Scientist: A phenylalanine sits among glutamates on a helix of our target, the adaptor protein MecA from Oscillospiraceae.

The target sequence is MFVLEIKRLSELEIKIILNEKDMRIMNISFTDFEKNSPRSEEFLSELMFILRETGLIKISEGNIEVDVALTGAGTINIYFRLPKGETRRTTELAIIAADPDELISKAAEIHKSYADKITKNGLYELPSGHALIFTIGYAHSTVAKKAQLKACTADSVLINKIKEYSPLVSDTPFDKLNFLS

The starting minibinder, 66 residues long, is SAVFTRLPDGTQRWLFEAAEVLAMGGHFERFGKYVAYPHEDENPGNEYALVKMSPARARRERARLA

The predicted pose of the binder on its target:
């Protein structure tokens, strides 16, 4: 157990003051920050995880700005600035498959997990299959979403070529998956 | 993979993506959970005592403190 000085400066901004005792307990030093060692980044991540886990901060989306000021009194001041609201991020992806059952299976899985994040989509006919091209916004945890979305291509050159030269079969393919034969 | 910059006054500025922080949090969860207890000593700045415990115990304590 240790006592950590935490000052809430606003709904979205928190100041944390670490003295020498706190730093020893948490295995961090001035030198780690002065040299920008890998430990300093890991420590800030660990601290944010603890603050989130305890309910002292909420982390949802966007960028978290962290300022670290080393003081002359042997303390470290850390300022966490949380994003004010959801930052919209989108990307364009394609499912390309020769087998319509594979296309439907992958599309259904993506729709089930990300339906409220899909803002634009289209189904295109290829010489030996189909491409389902869609735009998706990220809300949380891009690592988990990247794992599922890695079954898709994000190759913008290929996607733009498909959109330019391939027939559009449906502009609402997620509503019409049953019509794919 | 936070972006790091040093400001003119020597302050270090880091820019973390929330998604990456949440992913790193998954790395730490297997080692236990923290519960924050208000520490009411002389500091009006909201000091907290942080106690690490098992996930099951932490869940019970958080429910009790709510």
């Amino acid at each position: 157990m240790f006592v950590l000085e935490i000052k809430r400066l606003s709904e979205l901004e928190i100041k944390i003051i670490l003295n020498e005792k706190d730093m020893r307990i948490m295995n961090i030093s001035f030198t780690d920050f002065e040299k920008n060692s890998p430990r300093s980044e890991e420590f800030l991540s660990e601290l944010m995880f603890i603050l989130r886990e305890t309910g002292l901060i909420k982390i949802s989306e966007g960028n978290i700005e962290v300022d670290v000021a080393l003081t002359g009194a042997g303390t470290i001041n850390i300022y966490f600035r949380l994003p004010k609201g959801e930052t919209r991020r989108t990307t364009e992806l394609a499912i390309i498959a020769a087998d319509p059952d594979e296309l439907i299976s992958k599309a259904a899985e993506i729709h089930k997990s990300y339906a409220d994040k899909i803002t634009k989509n289209g189904l295109y006919e290829l010489p030996s299959g189909h491409a389902l091209i869609f735009t998706i916004g990220y809300a949380h945890s891009t690592v988990a979403k990247k794992a599922q979305l890695k079954a898709c291509t994000a190759d913008s050159v290929l996607i733009n070529k498909i959109k330019e030269y391939s027939p559009l079969v449906s502009d609402t393919p997620f509503d019409k998956l049953n019509f794919l034969s | 993979s936070a972006v790091f910059t040093r400001l003119p006054d020597g302050t270090q500025r880091w820019l973390f993506e929330a998604a990456e922080v949440l992913a790193m949090g998954g790395h730490f969860e297997r080692f236990g959970k923290y519960v924050a207890y208000p520490h009411e000593d002389e500091n009006p700045g909201n000091e907290y005592a942080l106690v690490k415990m098992s996930p099951a115990r932490a869940r019970r304590e958080r429910a009790r403190l709510a």

Colleague: Every structure here is computed, and every verdict on binding comes from prediction, not measurement. Swapped residues are always the binder's, and the residues they touch are the target's.

Scientist: Take isoleucine in place of Gln12 and glutamine in place of Tyr34. Gln12 touches Phe33 and Val68; Tyr34 touches Ile50 and Glu53.

Colleague: This mutant is expected to hurt greatly, and has no reliable bound arrangement. Losing the ring against Ile50 may matter, but the swaps aren't separated.

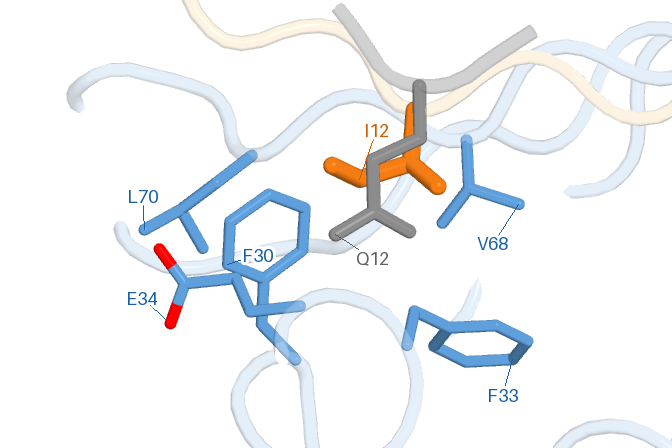
Isoleucine (orange) in place of Gln12 (gray), with target Phe30, Phe33 and Val68 (blue). In every panel, a dashed line is a polar contact in that particular model; some don't hold up in repeat predictions, and the text doesn't count them.

Scientist: What about isoleucine in place of Gln12 again, with leucine in place of Glu29, which rests on that helical phenylalanine, Phe49?

Colleague: That is expected to hurt. Ile12 meets Phe30, Phe33 and Glu34 but loses glutamine's hydrogen bond to the Phe33 backbone, while Leu29 only grazes Phe49. Either loss could be responsible.

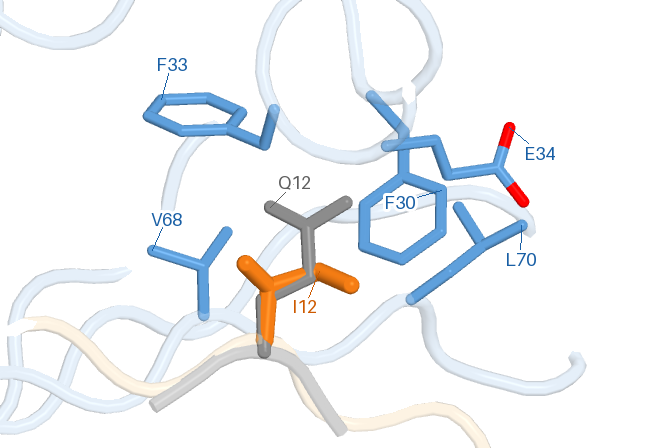
Isoleucine in place of Gln12, with target Phe30, Phe33 and Glu34.

Scientist: And asparagine in place of Ala2, a loop residue against Glu41, with isoleucine in place of Ala18, beside Glu61 and Gly62?

Colleague: The pair is expected to hurt. Ile18 adds contacts with Ile59, Ser60 and Ile64, but Asn2 lets go of Glu41 and binder Leu22 leaves Ile59. Perhaps the losses outweigh the added packing.

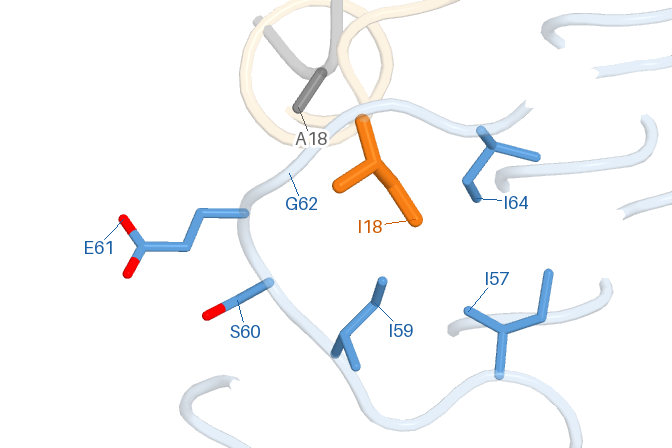
Isoleucine in place of Ala18, overlaid, with target Ile59, Glu61 and Ile64.

Scientist: Consider isoleucine in place of Leu15, which lies on Asn63 and Glu65, and glutamine in place of Lys33, salt-bridged to Glu53.

Colleague: Little change is expected. Ile15 keeps both neighbours and Gln33 still touches Glu53, so the salt bridge seems dispensable.

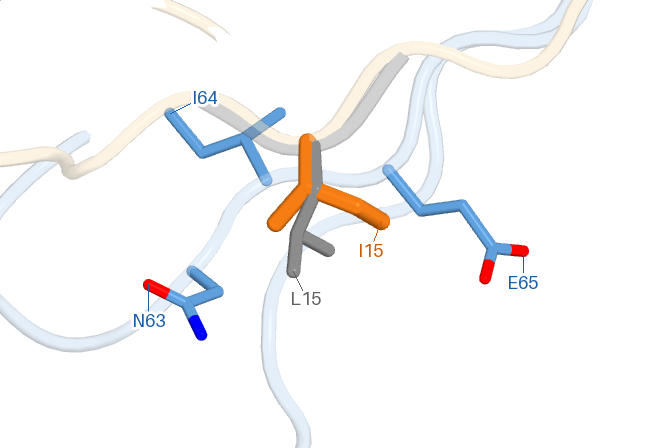
Isoleucine in place of Leu15, with target Asn63 and Glu65.

Scientist: On the binder's fourth strand, Tyr48 touches Ile6 and Leu56, and Ala49 brushes Val3. What about phenylalanine in place of Tyr48 and leucine in place of Ala49?

Colleague: Predicted binding stays about level. Phe48 keeps Leu56 and pairs backbones with Ile6, while Leu49 settles against Val3. The tyrosine hydroxyl looks unnecessary.

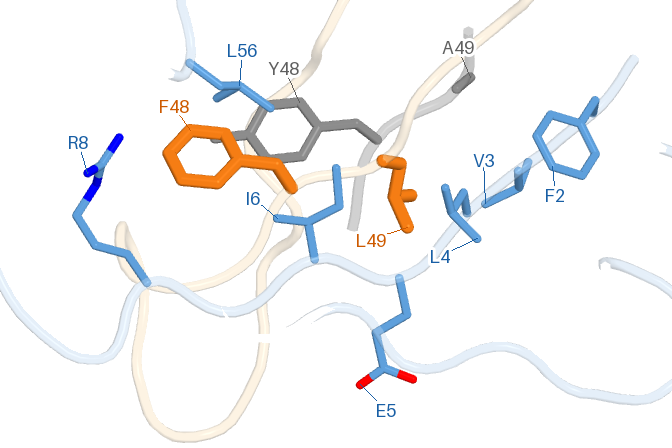
Phenylalanine in place of Tyr48 and leucine in place of Ala49, with target Val3, Ile6 and Leu56.

Scientist: Serine in place of Ala23 and aspartate in place of Asn43? Neither original holds a lasting contact.

Colleague: They are expected neither to help nor to hurt. The replacements also stay off the target, which probably explains it.

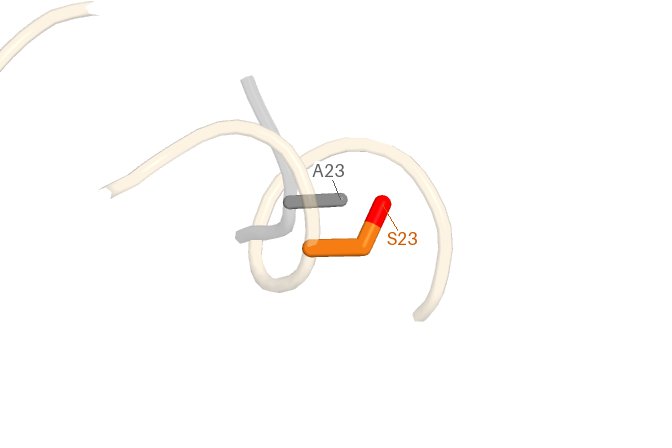
Serine in place of Ala23, overlaid, with no target residue close enough to draw.

Scientist: Try glutamate in place of Trp14 and valine in place of Ala19. Trp14, on the second strand, touches Asn36, Glu41, Leu44 and Val66; Ala19 has no regular partner.

Colleague: That is expected to hurt badly, and no convincing complex emerges. Plausibly, an acid cannot cover Leu44 as the large ring does, and Glu41 repels it.

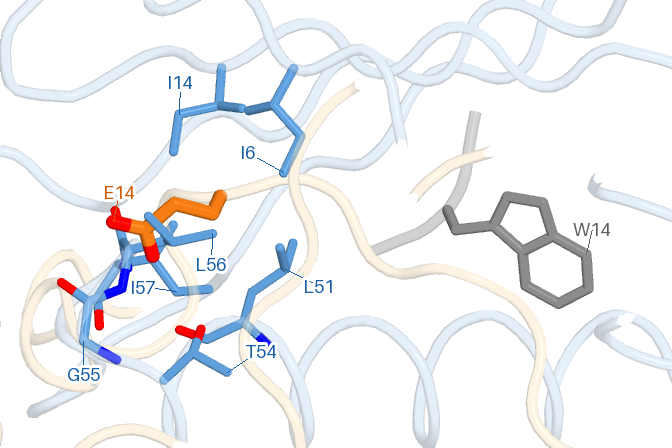
Glutamate in place of Trp14, laid onto the earlier pose, with target Ile6, Thr54 and Leu56.

Scientist: How about serine in place of Ala18, beside Glu61, and asparagine in place of Arg62, which salt-bridges Glu53 from the second helix?

Colleague: The prediction hardly moves. Ser18 hydrogen-bonds to the Ser60 and Gly62 backbones, while Asn62 scarcely reaches Glu53. Gain and loss may cancel, or both may be minor.

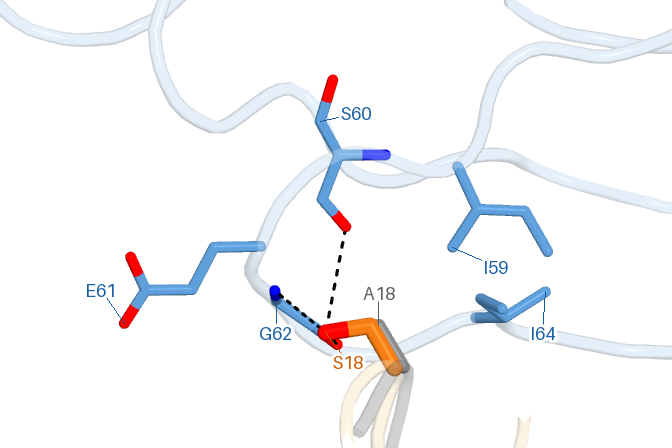
Serine in place of Ala18, with target Ser60, Glu61 and Gly62.

Scientist: Now glutamate in place of Phe16 and glutamate in place of Ala49. Phe16 nestles among Glu41, Leu44, Met48 and Val66; Ala49 skims Val3.

Colleague: These swaps are expected to hurt severely, leaving the binder's placement uncertain. Burying a charge in that mostly hydrophobic patch is a likely cause.

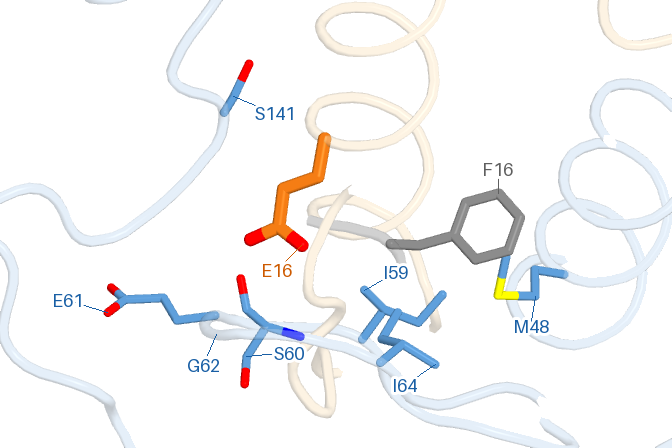
Glutamate in place of Phe16, laid onto the earlier pose, with target Met48, Ile59 and Ile64.

Scientist: In the first helix, Gly25 grazes Phe49 and Phe31 has no stable contact. What of aspartate in place of Gly25 and arginine in place of Phe31?

Colleague: This mutant is expected to help, and replaces the start as the best design so far. Asp25 leans on Phe49 and salt-bridges Arg52, while Arg31 stays clear. The charge pairing is the likelier reason, though neither swap is tested alone.

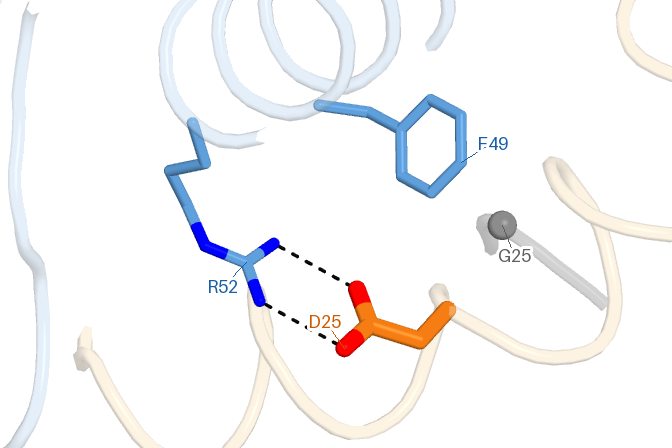
Aspartate in place of Gly25, overlaid, with target Phe49 and Arg52.

Scientist: Building on that, take asparagine in place of Ser1, which just reaches Glu41, and tyrosine in place of Arg13, salt-bridged to Glu65 and Asp67.

Colleague: They are expected to hurt a great deal, with no trustworthy docking. Tyrosine cannot balance those two acids on the target's strand, which may be why.

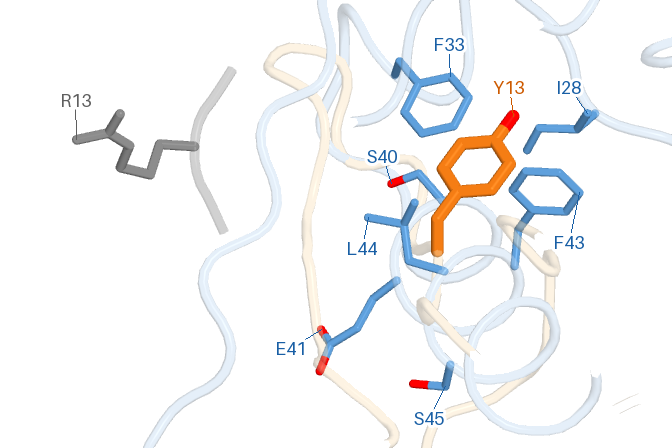
Tyrosine in place of Arg13, laid onto the earlier pose, with target Phe33, Glu41 and Leu44.

Scientist: And glutamine in place of Ala2, with lysine in place of Tyr34? Ala2 holds Glu41; Tyr34 now hydrogen-bonds to the Ile25 backbone and touches Met26, Glu46 and Ile50.

Colleague: The combination is expected to hurt greatly, and its contacts cannot be placed reliably. Lysine probably substitutes poorly for a ring between methionine and isoleucine, although Gln2 may contribute.

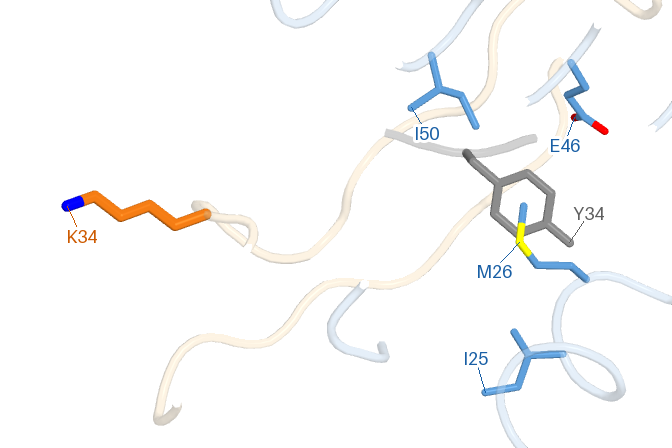
Lysine in place of Tyr34, laid onto the earlier pose, with target Ile25, Met26 and Ile50.

Scientist: What about isoleucine in place of Phe28 and glycine in place of Leu50? Phe28 spans Glu42, Ser45, Glu46 and Phe49; Leu50 touches Phe2, Leu4 and Met26.

Colleague: This is expected to hurt badly. The binder shifts, Ile28 loses the target, and Gly50 only brushes Leu4 and Ile6. Two hydrophobic anchors seem to go at once.

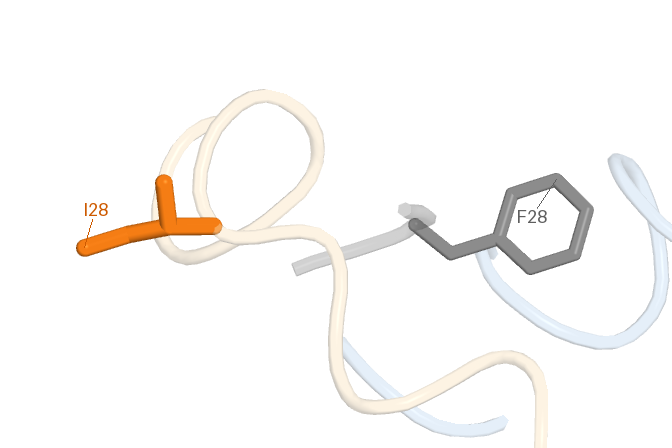
Isoleucine in place of Phe28, overlaid, with no target residue close enough to draw.

Scientist: Consider arginine in place of Phe16, against Leu44, Met48 and Val66, and tyrosine in place of Ala66, at the binder's free end.

Colleague: That is expected to hurt severely; no dependable complex forms. Mutants with either charge at position 16 fare poorly, suggesting it needs a nonpolar side chain.

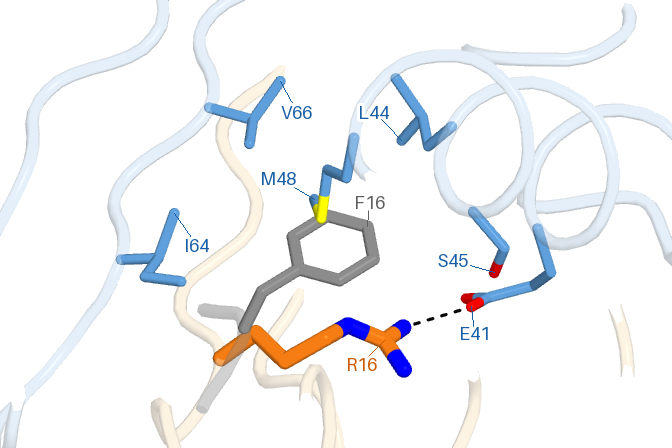
Arginine in place of Phe16, with target Leu44, Met48 and Val66.

Scientist: Alanine in place of Thr11, which lies on Asp67, and asparagine in place of Gly32, a loop residue without a steady partner?

Colleague: Together they are expected to help, and both join the best design so far. Ala11 meets Ala69 and Asn32 reaches Phe49. Binder Trp14 gains Phe33 and a hydrogen bond to Asn36 but leaves Glu41, and binder Gln12 releases Phe33. Covering Phe49 or reseating the tryptophan could explain the gain.

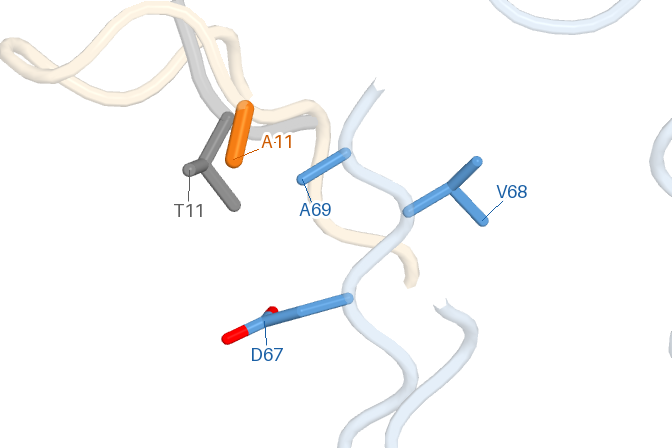
Alanine in place of Thr11, with target Asp67, Val68 and Ala69.

Scientist: Try leucine in place of Phe28, which stretches from Glu42 to Phe49, and glycine in place of Glu29, also on Phe49.

Colleague: The mutant is expected to hurt greatly. Leu28 keeps only Phe49, which binder Gly29 and Asn32 no longer hold. Leucine probably covers too little surface, and glycine may loosen the binder's helix.

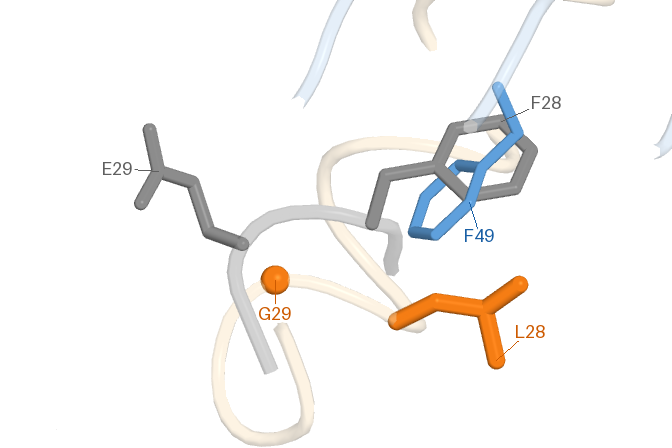
Leucine in place of Phe28 and glycine in place of Glu29, overlaid, with target Phe49.

Scientist: And isoleucine in place of Gln12, with tryptophan in place of Tyr34? Gln12 now just pairs backbones with Val68; Tyr34 touches Ile25, Met26 and Ile50.

Colleague: No real difference is expected, so neither is kept. Ile12 retains the pairing and touches Glu34; Trp34 covers Phe2, Ile25, Met26 and Ile50. Since Ile12 is tolerated here, the earlier large loss with Gln34 probably reflects the missing ring.

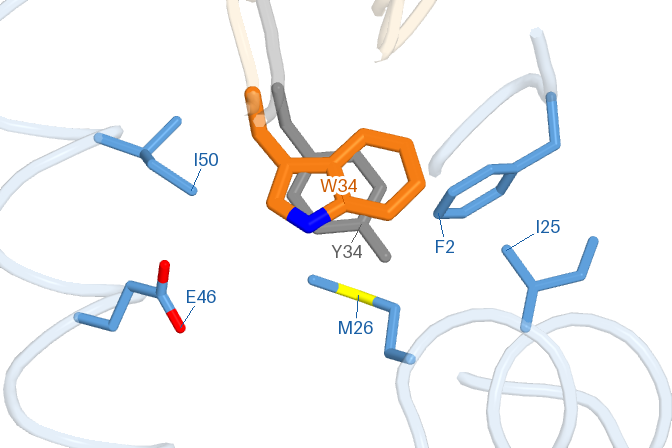
Tryptophan in place of Tyr34, with target Phe2, Ile25, Met26 and Ile50.

Scientist: Which design comes out best overall?

Colleague: The one carrying Ala11, Asp25, Arg31 and Asn32. It is predicted to bind far better than the start, with a confidently modelled interface.

Its sequence is SAVFTRLPDGAQRWLFEAAEVLAMDGHFERRNKYVAYPHEDENPGNEYALVKMSPARARRERARLA

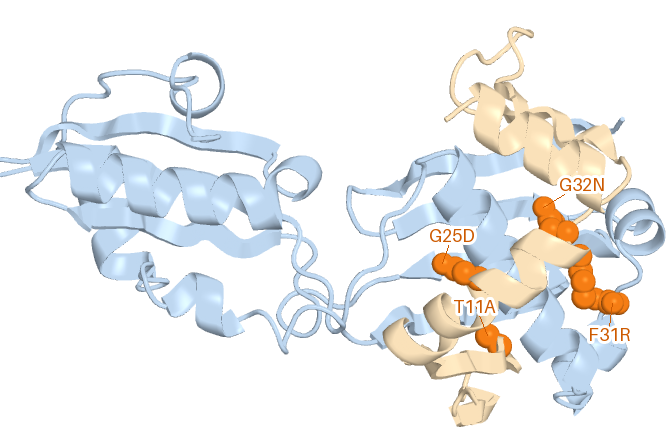
The final complex, with the target pale blue, the binder pale orange and side chains differing from the start as orange spheres.

Scientist: So what does this target want from a binder?

Colleague: The predictions favor backbone pairing along two target strands, Ile64 to Val68 and Phe2 to Ile6, with hydrophobic side chains covering the neighbouring helices. On the binder, that means aromatics at 14, 16, 28 and 34, tyrosine or phenylalanine at 48, and probably leucine at 50. They also favor Arg13 facing target Glu65 and Asp67, Asp25 facing target Arg52, and several side chains around target Phe49.

They argue against charges at binder positions 14, 16 and 34, smaller side chains at 28, and perhaps replacing Ala2 or Glu29. Salt bridges to target Glu53 appear optional. Because the swaps come in pairs, each preference remains an inference.